# Changing an antibody interface, residue by residue

The target is 3-demethylubiquinone-9 3-methyltransferase from Lactococcus, possibly a single domain of it.

Target sequence: MSILLDLNSEDKEAMAEAQEFWNHLSDSGKVTINMPFEEQFWGGAMGDFTDKYGVRWMLHAQPYSKLGEM

Starting antibody Fv: VH: EVQLQQSGAELVKPGASVKLSCTASGFTSTSGSVHWVKQRPEQGLEWIGRISLSSGDTKYDPKFQGKATITADTSSNSAYLQLSSLTSEDTAVYYCSRPNKETGREYWGQGTLVTVSA VL: DIQMTQSPSSLSASLGGKVTITCKASQDIMGFLAWYQHKPGKGPRLLIHYGSRLKPGIPSRFSGSGSGRDYSFSISNLEPEDIATYYCLQYWNGMTFGGGTKLEIK

In silico complex, binder last:
């Protein structure tokens, strides 16, 4: 089972909250980080982890406006 | 100017090891990952693996586990690909690539030819 | 791991024409598929990501579509600069390139 969380990278408050959420999970030691939440080749950010129940979560962030979006 | 510069061509013997370098200039962030890609003329492109510059974590395609080792040195803005126990199947052009957070683009090195010949 | 089957391996088409290339994944990749153009002596160039999203600066005559395991890439109004090898890349879990398609213009 996989869960996709899609974010607008232009929303700086949402991005800060997502980064804080990610850091908390990473520091907890309760999840397996498969890919760190960081910038990716298309110009957005993406990371994923697997929780203790085996569910894979992906955070995917990209610009929603004309400039920098795809 | 943002670019990735790769080390020069290598001519090596079977059974040896080689270490390729990929040096970034014009990158202001220390985040993102450096990826390595193999290209043989008849086989196309193959993703080898990556290293996260922020965490140091690596991930490899299963075909390259035990063959490839990816490392990075943030003080020199460089990433490395080491290939061990070389065979003729390792003869290829090897590319590095890296995203740039400031420009929103990915950058590729010029490629390094490795030739494994007895 | 995820395997990518790209078809055809080579193509020949006329200037101004249209070509279509396909990739099939061994499992659902959730739209996380990119298309690259590769010309000799240069690094690959990202054209399309997330199945259908054009990178800024890429002409709209390039297009991508698909979902699940099945993806397509098309070039309309072919130009001489489109002579290249094209690759799909899945990036849902690890990264896997398709086998590539060499495009010739006759």
């Amino acid at each position: 089972m996989s869960i996709l969380l899609d974010l607008n990278s232009e929303d700086k408050e949402a991005m800060a909250e997502a980064q804080e959420f990610w850091n908390h999970l990473s520091d907890s030691g309760k999840v397996t980080i498969n890919m760190p939440f960081e910038e990716q080749f298309w110009g957005g950010a993406m990371g994923d982890f697997t929780d203790k129940y085996g569910v894979r979560w992906m955070l995917h962030a990209q610009p929603y406006s004309k400039l920098g979006e795809m | 100017e943002v670019q990735l510069q790769q080390s020069g061509a290598e001519l090596v013997k079977p059974g040896a090891s080689v270490k390729l370098s990929c040096t970034a200039s014009g990158f202001t962030s220390t985040s993102g990952s450096v990826h390595w890609v193999k290209q043989r003329p008849e086989q196309g492109l193959e993703w080898i693996g990556r290293i996260s510059l922020s965490s140091g974590d690596t991930k490899y395609d299963p075909k390259f586990q035990g063959k490839a080792t990816i490392t990075a040195d943030t003080s020199s803005n460089s990433a490395y690909l080491q290939l061990s126990s070389l065979t003729s199947e390792d003869t290829a052009v090897y590319y590095c690539s890296r995203p740039n957070k400031e420009t929103g683009r990915e950058y590729w090195g010029q490629g390094t030819l490795v030739t494994v010949s007895a | 791991d995820i395997q990518m089957t790209q078809s055809p391996s080579s193509l020949s088409a006329s200037l101004g024409g249209k070509v279509t290339i396909t990739c099939k994944a061994s499992q659902d990749i959730m739209g996380f598929l990119a298309w690259y153009q590769h010309k000799p002596g240069k690094g690959p160039r990202l054209l399309i990501h997330y199945g259908s999203r054009l990178k800024p600066g890429i002409p709209s005559r390039f297009s991508g579509s698909g979902s699940g395991r099945d993806y397509s890439f098309s070039i309309s109004n072919l130009e001489p600069e489109d002579i290249a090898t094209y690759y799909c890349l899945q990036y849902w879990n690890g990264m896997t390139f398709g086998g590539g398609t060499k495009l010739e213009i006759k």

Everything said here about structure and binding comes from computational prediction, not measurement.

## Around the target's Phe41 and Trp42

Affinity after L:His49→Arg is predicted to stand far below that of the parent sequence, the best design so far. (H: and L: mark the antibody's heavy and light chains, each numbered sequentially; unprefixed residues are the target's.) This framework histidine lies against Trp42, and with arginine no reliable complex emerges. A compact ring may suit the tryptophan better than a long, charged chain.

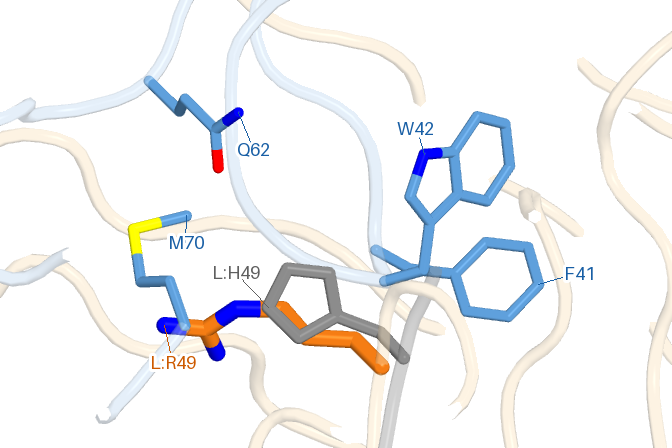
L:His49→Arg near Phe41 and Trp42, with the old side chain gray, the new one orange and target residues blue. Each close-up shows one of several predicted models, with close polar atoms joined by dashes; the text counts only contacts that most of the models share.

For H:Glu106→Leu, in CDR-H3, the predicted outcome is a loss of affinity. The glutamate rests against Phe41, so leucine looks a natural substitute, yet the mutant's placement becomes uncertain. That contact alone does not explain the loss.

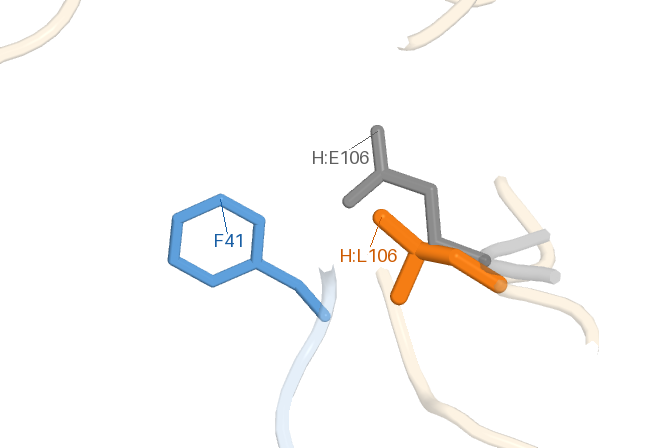
H:Glu106→Leu beside Phe41.

## Heavy-chain loops and CDR-L2

H:Ser52→Lys is flagged as a predicted affinity loss. This CDR-H2 serine hydrogen-bonds to Glu38. Lysine could in principle form a salt bridge there, but the mutant has no convincing binding mode, perhaps because the position needs a short donor.

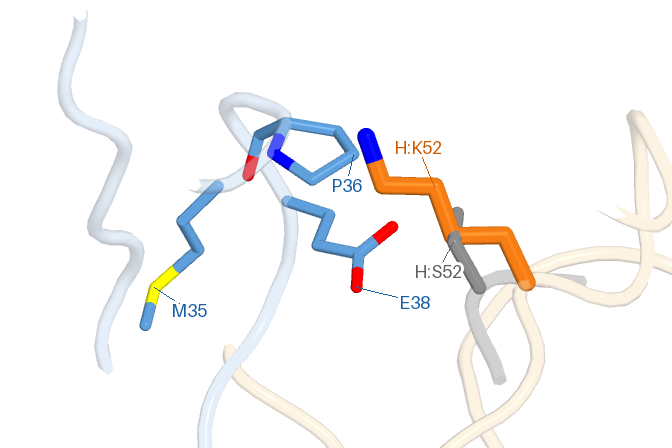
H:Ser52→Lys, overlaid on the parent's pose, near Met35, Pro36 and Glu38.

Introduce H:Asp57→Ser + L:Arg53→Met and predicted binding improves. In CDR-H2, the aspartate has no consistent partner, while serine grazes Pro36. In CDR-L2, methionine trades arginine's hydrogen bond to Gln62 for nonpolar contact with Leu67 and Met70. L:Trp92 also reaches Leu4, and L:Asn93 meets Arg56. Added packing or one less negative charge near an acidic patch could help, but neither change can be credited alone. Both enter the parent sequence.

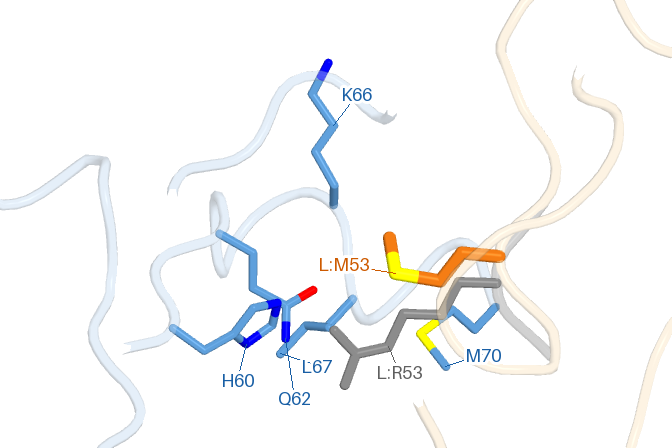
L:Arg53→Met near Gln62, Leu67 and Met70.

The H:Gly32→Lys mutant is likely to bind much less tightly than the parent sequence. This CDR-H1 glycine skims Glu38 and Glu39, and with lysine the complex cannot be placed reliably. Despite the complementary charge, the loop may lack room for the side chain or need glycine's flexibility.

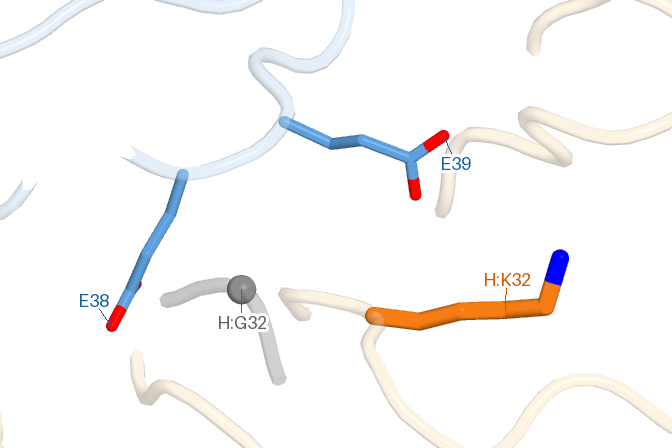
H:Gly32→Lys beside Glu38 and Glu39.

Affinity after L:Tyr50→Trp + L:Tyr91→Leu is computed to fall far below the parent's. L:Tyr50 only brushes His60 and Gln62, whereas L:Tyr91, in CDR-L3, fits against Phe41, Trp42 and Met46. No dependable pose remains. Either the larger ring at L:50 or the lost ring at L:91 could be responsible.

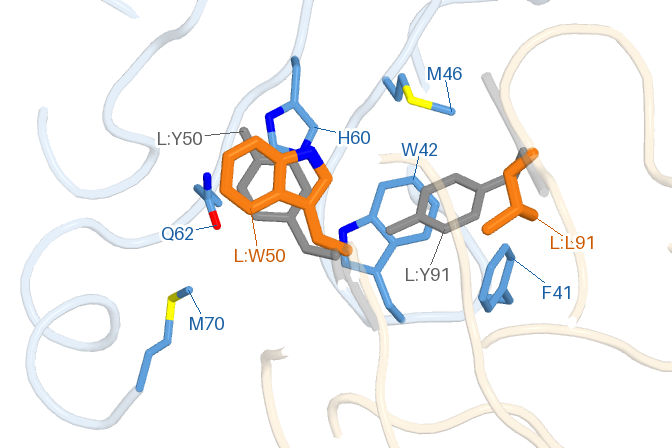
L:Tyr50→Trp + L:Tyr91→Leu, overlaid on the parent's pose, near Phe41, Trp42, Met46, His60 and Gln62.

For H:Ser57→Thr, the prediction is essentially unchanged affinity. Both residues just reach Pro36, although H:Ser52 now packs against that proline. This peripheral position seems indifferent to an extra methyl group, and serine stays.

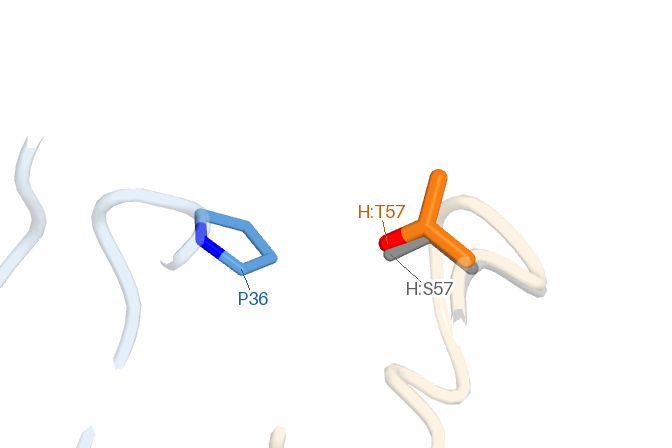
H:Ser57→Thr beside Pro36.

## Light-chain contacts with Phe41 and His60

L:Tyr50→Leu registers as a predicted loss of affinity. Leucine makes firmer contact with His60 than tyrosine does, and H:His35 gains contact with Phe41, but L:Ala34 and L:Leu46 both lose theirs. A local gain may come at the cost of the fit around Phe41.

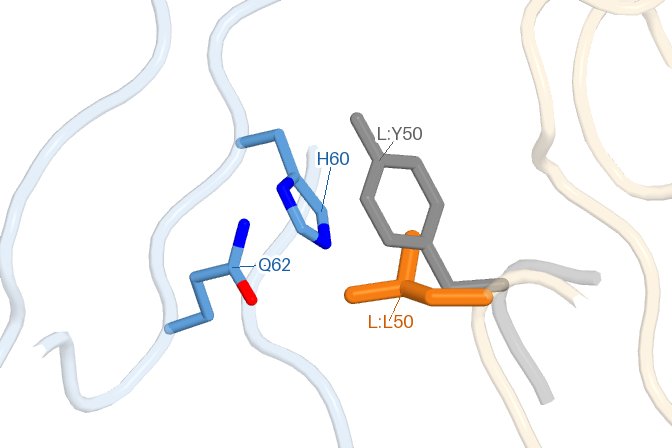
L:Tyr50→Leu near His60 and Gln62.

Introduce L:Met95→Glu, in CDR-L3, and modelled binding strengthens. Methionine sits against Phe41, which glutamate hardly reaches. Meanwhile, the H:Gly32 backbone gains a hydrogen bond to Glu38, H:Arg50 packs against Met35, and H:Ser52 against Pro36. H:Ser33 loses its bond to Glu38, and L:Trp92 its packing against Arg56. The benefit may be indirect, arising from a reseated heavy chain. This mutant becomes the parent sequence.

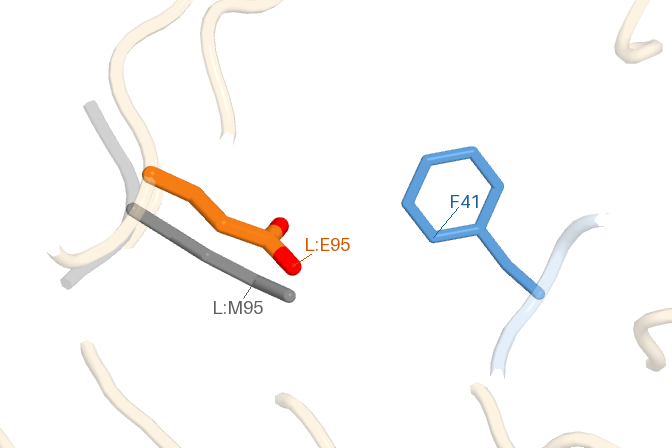
L:Met95→Glu beside Phe41.

## The heavy chain along target residues 34 to 44

The H:Arg50→Tyr + H:Ser52→Pro mutant is expected to bind far more weakly than its parent. The arginine hydrogen-bonds to the Asn34 backbone and lies along Met35, while the serine bonds to Glu38 and touches Pro36. The mutant finds no credible pose. Proline cannot donate a hydrogen bond and tyrosine lacks arginine's charge and flexibility, so either could be at fault.

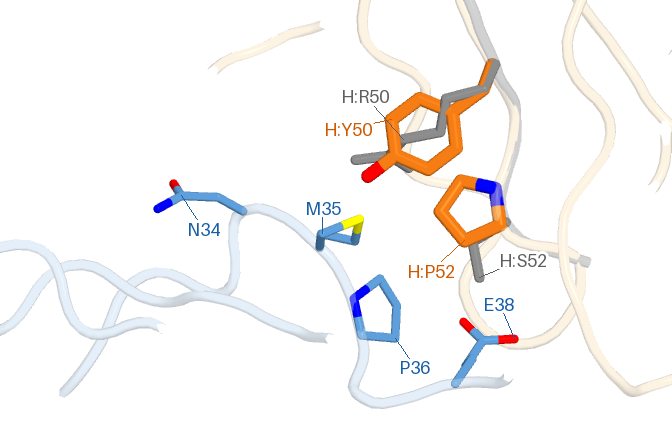
H:Arg50→Tyr + H:Ser52→Pro, overlaid on the parent's pose, near Asn34, Met35, Pro36 and Glu38.

Predicted affinity after H:Lys101→Asn + H:Gly104→Asp, both in CDR-H3, stands below the parent's. Asparagine keeps lysine's contact with Glu39 and adds hydrogen bonds to the Gly43 and Gly44 backbones. Aspartate loses glycine's faint contacts with Phe41, Trp42 and Gly43. H:Ser33 regains Glu38, but H:Ser31 loses its bond to Glu39 and H:Gly32 its bond to Glu38. Together the changes make the loop more negative near two glutamates, which may outweigh the new bonds.

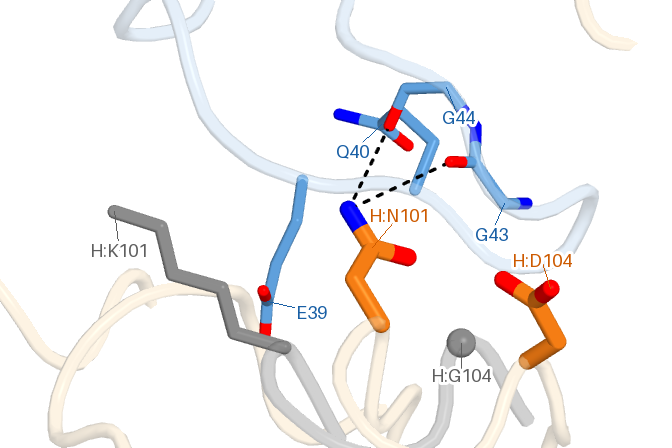
H:Lys101→Asn + H:Gly104→Asp near Glu39, Gln40, Gly43 and Gly44.

For H:Pro99→Arg, the predicted outcome is a large loss of affinity. This CDR-H3 proline nestles against Glu39 and Gln40, and arginine leaves the binding mode unresolved. The small, rigid ring probably provides a shape that positive charge cannot replace.

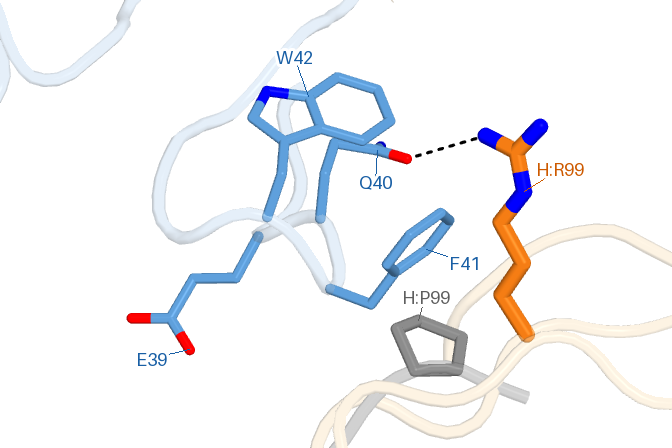
H:Pro99→Arg near Glu39, Gln40, Phe41 and Trp42.

H:Ser31→Gln, in CDR-H1, is flagged for a steep predicted drop in affinity. Serine hydrogen-bonds to Glu39, whereas glutamine only brushes it. The H:Gly32 bond to Glu38 also disappears, although H:Ser33 recovers Glu38 and L:Trp92 packs against Arg56 again. Glutamine can donate hydrogen bonds too, but seems too long for this spacing.

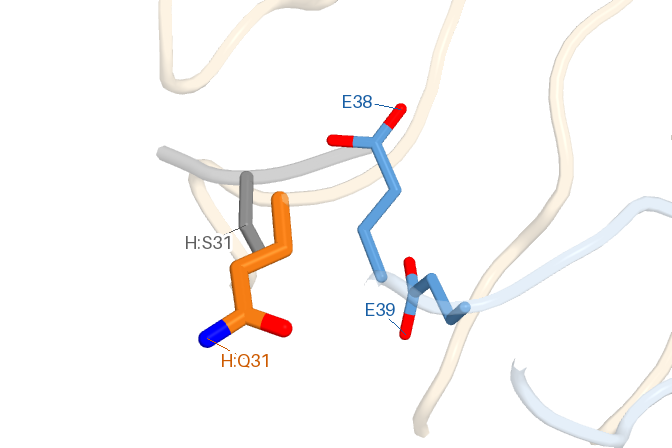
H:Ser31→Gln beside Glu38 and Glu39.

## The light chain across the target's sheet and tail

Introduce L:Met53→Lys and the prediction is better binding. Methionine by now packs against Lys66, Leu67 and Met70, while lysine makes only glancing contact with Gln62, Pro63 and Tyr64. These contacts do not explain the gain, though lysine may simply suit an exposed position. It joins the parent sequence.

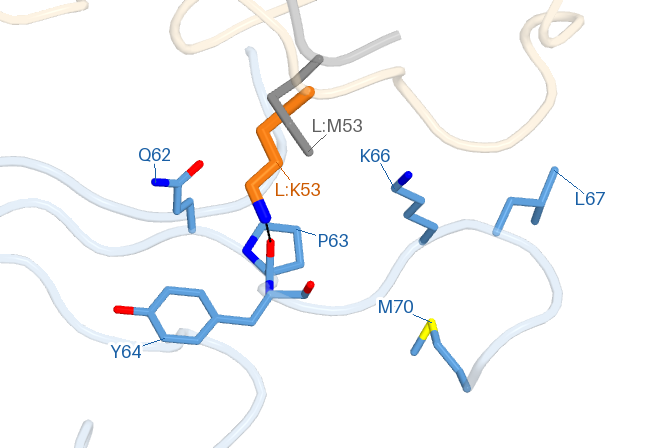
L:Met53→Lys near Gln62, Pro63, Tyr64, Lys66, Leu67 and Met70.

The L:Phe32→His mutant is likely to bind far less tightly than the parent sequence. This CDR-L1 phenylalanine covers Leu4, Met46, Met58 and His60. With histidine the pose shifts, and the new ring meets Met35 and hydrogen-bonds to Asp48. H:Pro99 gains contact with Phe41, L:Met30 with Arg56, and L:Tyr50 with Met46. However, H:Gly32 and H:Ser54 lose their bonds to Glu38, and H:Ser52 leaves Pro36. The largely nonpolar patch apparently needs a nonpolar ring to hold the antibody in register.

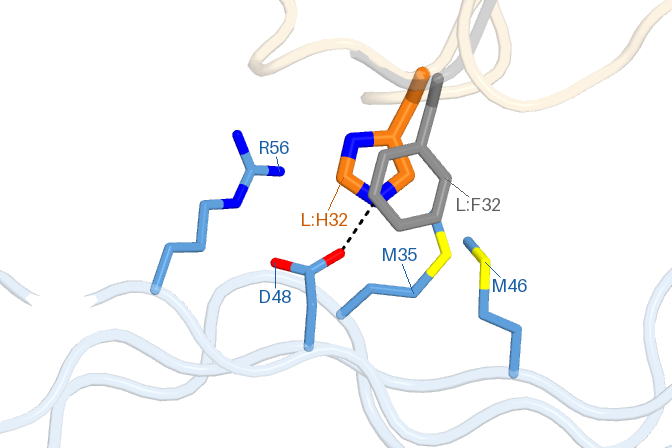
L:Phe32→His, with the parent overlaid on the new pose, near Met35, Met46, Asp48 and Arg56.

Affinity after L:Tyr91→Ser is predicted to lie far below the parent's. Tyrosine spans Phe41, Trp42 and Met46, and with serine no trustworthy complex is found. Serine keeps a hydroxyl but lacks the ring, suggesting that aromatic bulk matters here, consistent with the earlier double mutant carrying leucine.

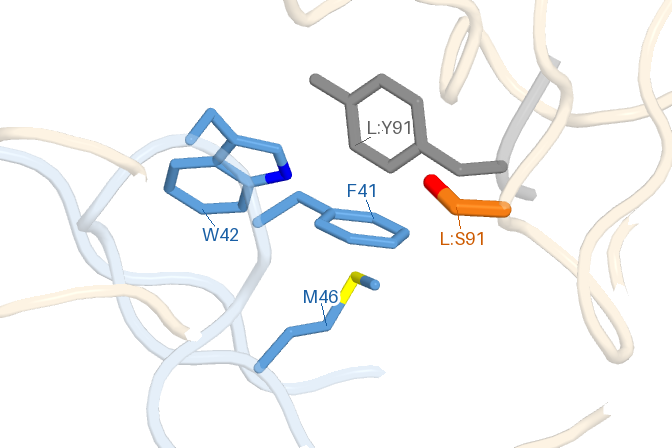
L:Tyr91→Ser near Phe41, Trp42 and Met46.

## The interface as a whole

The best design carries H:Asp57→Ser, L:Met95→Glu and L:Arg53→Lys, the last by way of methionine. It is predicted to bind far better than the starting antibody, with moderate confidence in the modelled interface.

Final sequence: VH: EVQLQQSGAELVKPGASVKLSCTASGFTSTSGSVHWVKQRPEQGLEWIGRISLSSGSTKYDPKFQGKATITADTSSNSAYLQLSSLTSEDTAVYYCSRPNKETGREYWGQGTLVTVSA VL: DIQMTQSPSSLSASLGGKVTITCKASQDIMGFLAWYQHKPGKGPRLLIHYGSKLKPGIPSRFSGSGSGRDYSFSISNLEPEDIATYYCLQYWNGETFGGGTKLEIK

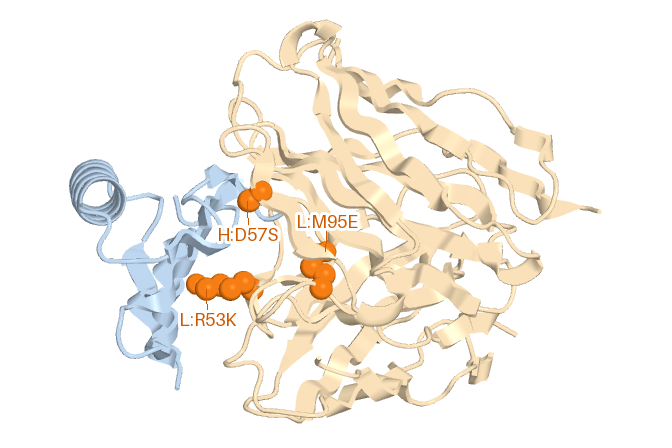
The final complex, with the target pale blue, the antibody pale orange and side chains that differ from the start as orange spheres.

The predictions favor a close fit around the target's Phe41 and Trp42, supplied by L:Tyr91, L:His49 and H:Glu106 alongside L:Ala34, L:Leu46 and L:Leu89. On the neighboring sheet, they favor a nonpolar ring at L:32 over Leu4, Met46 and Met58, and tyrosine at L:50 beside His60. At Glu38 and Glu39, they favor short donors and compact shapes: serines at H:31 and H:52, glycine at H:32 and proline at H:99.

The changes that help lie at positions making little final contact, with a small hydroxyl residue at H:57, lysine at L:53 and glutamate at L:95. The predictions argue against shrinking the central aromatic residues, making L:Phe32 polar, or crowding the target's glutamates with long side chains, even positively charged ones.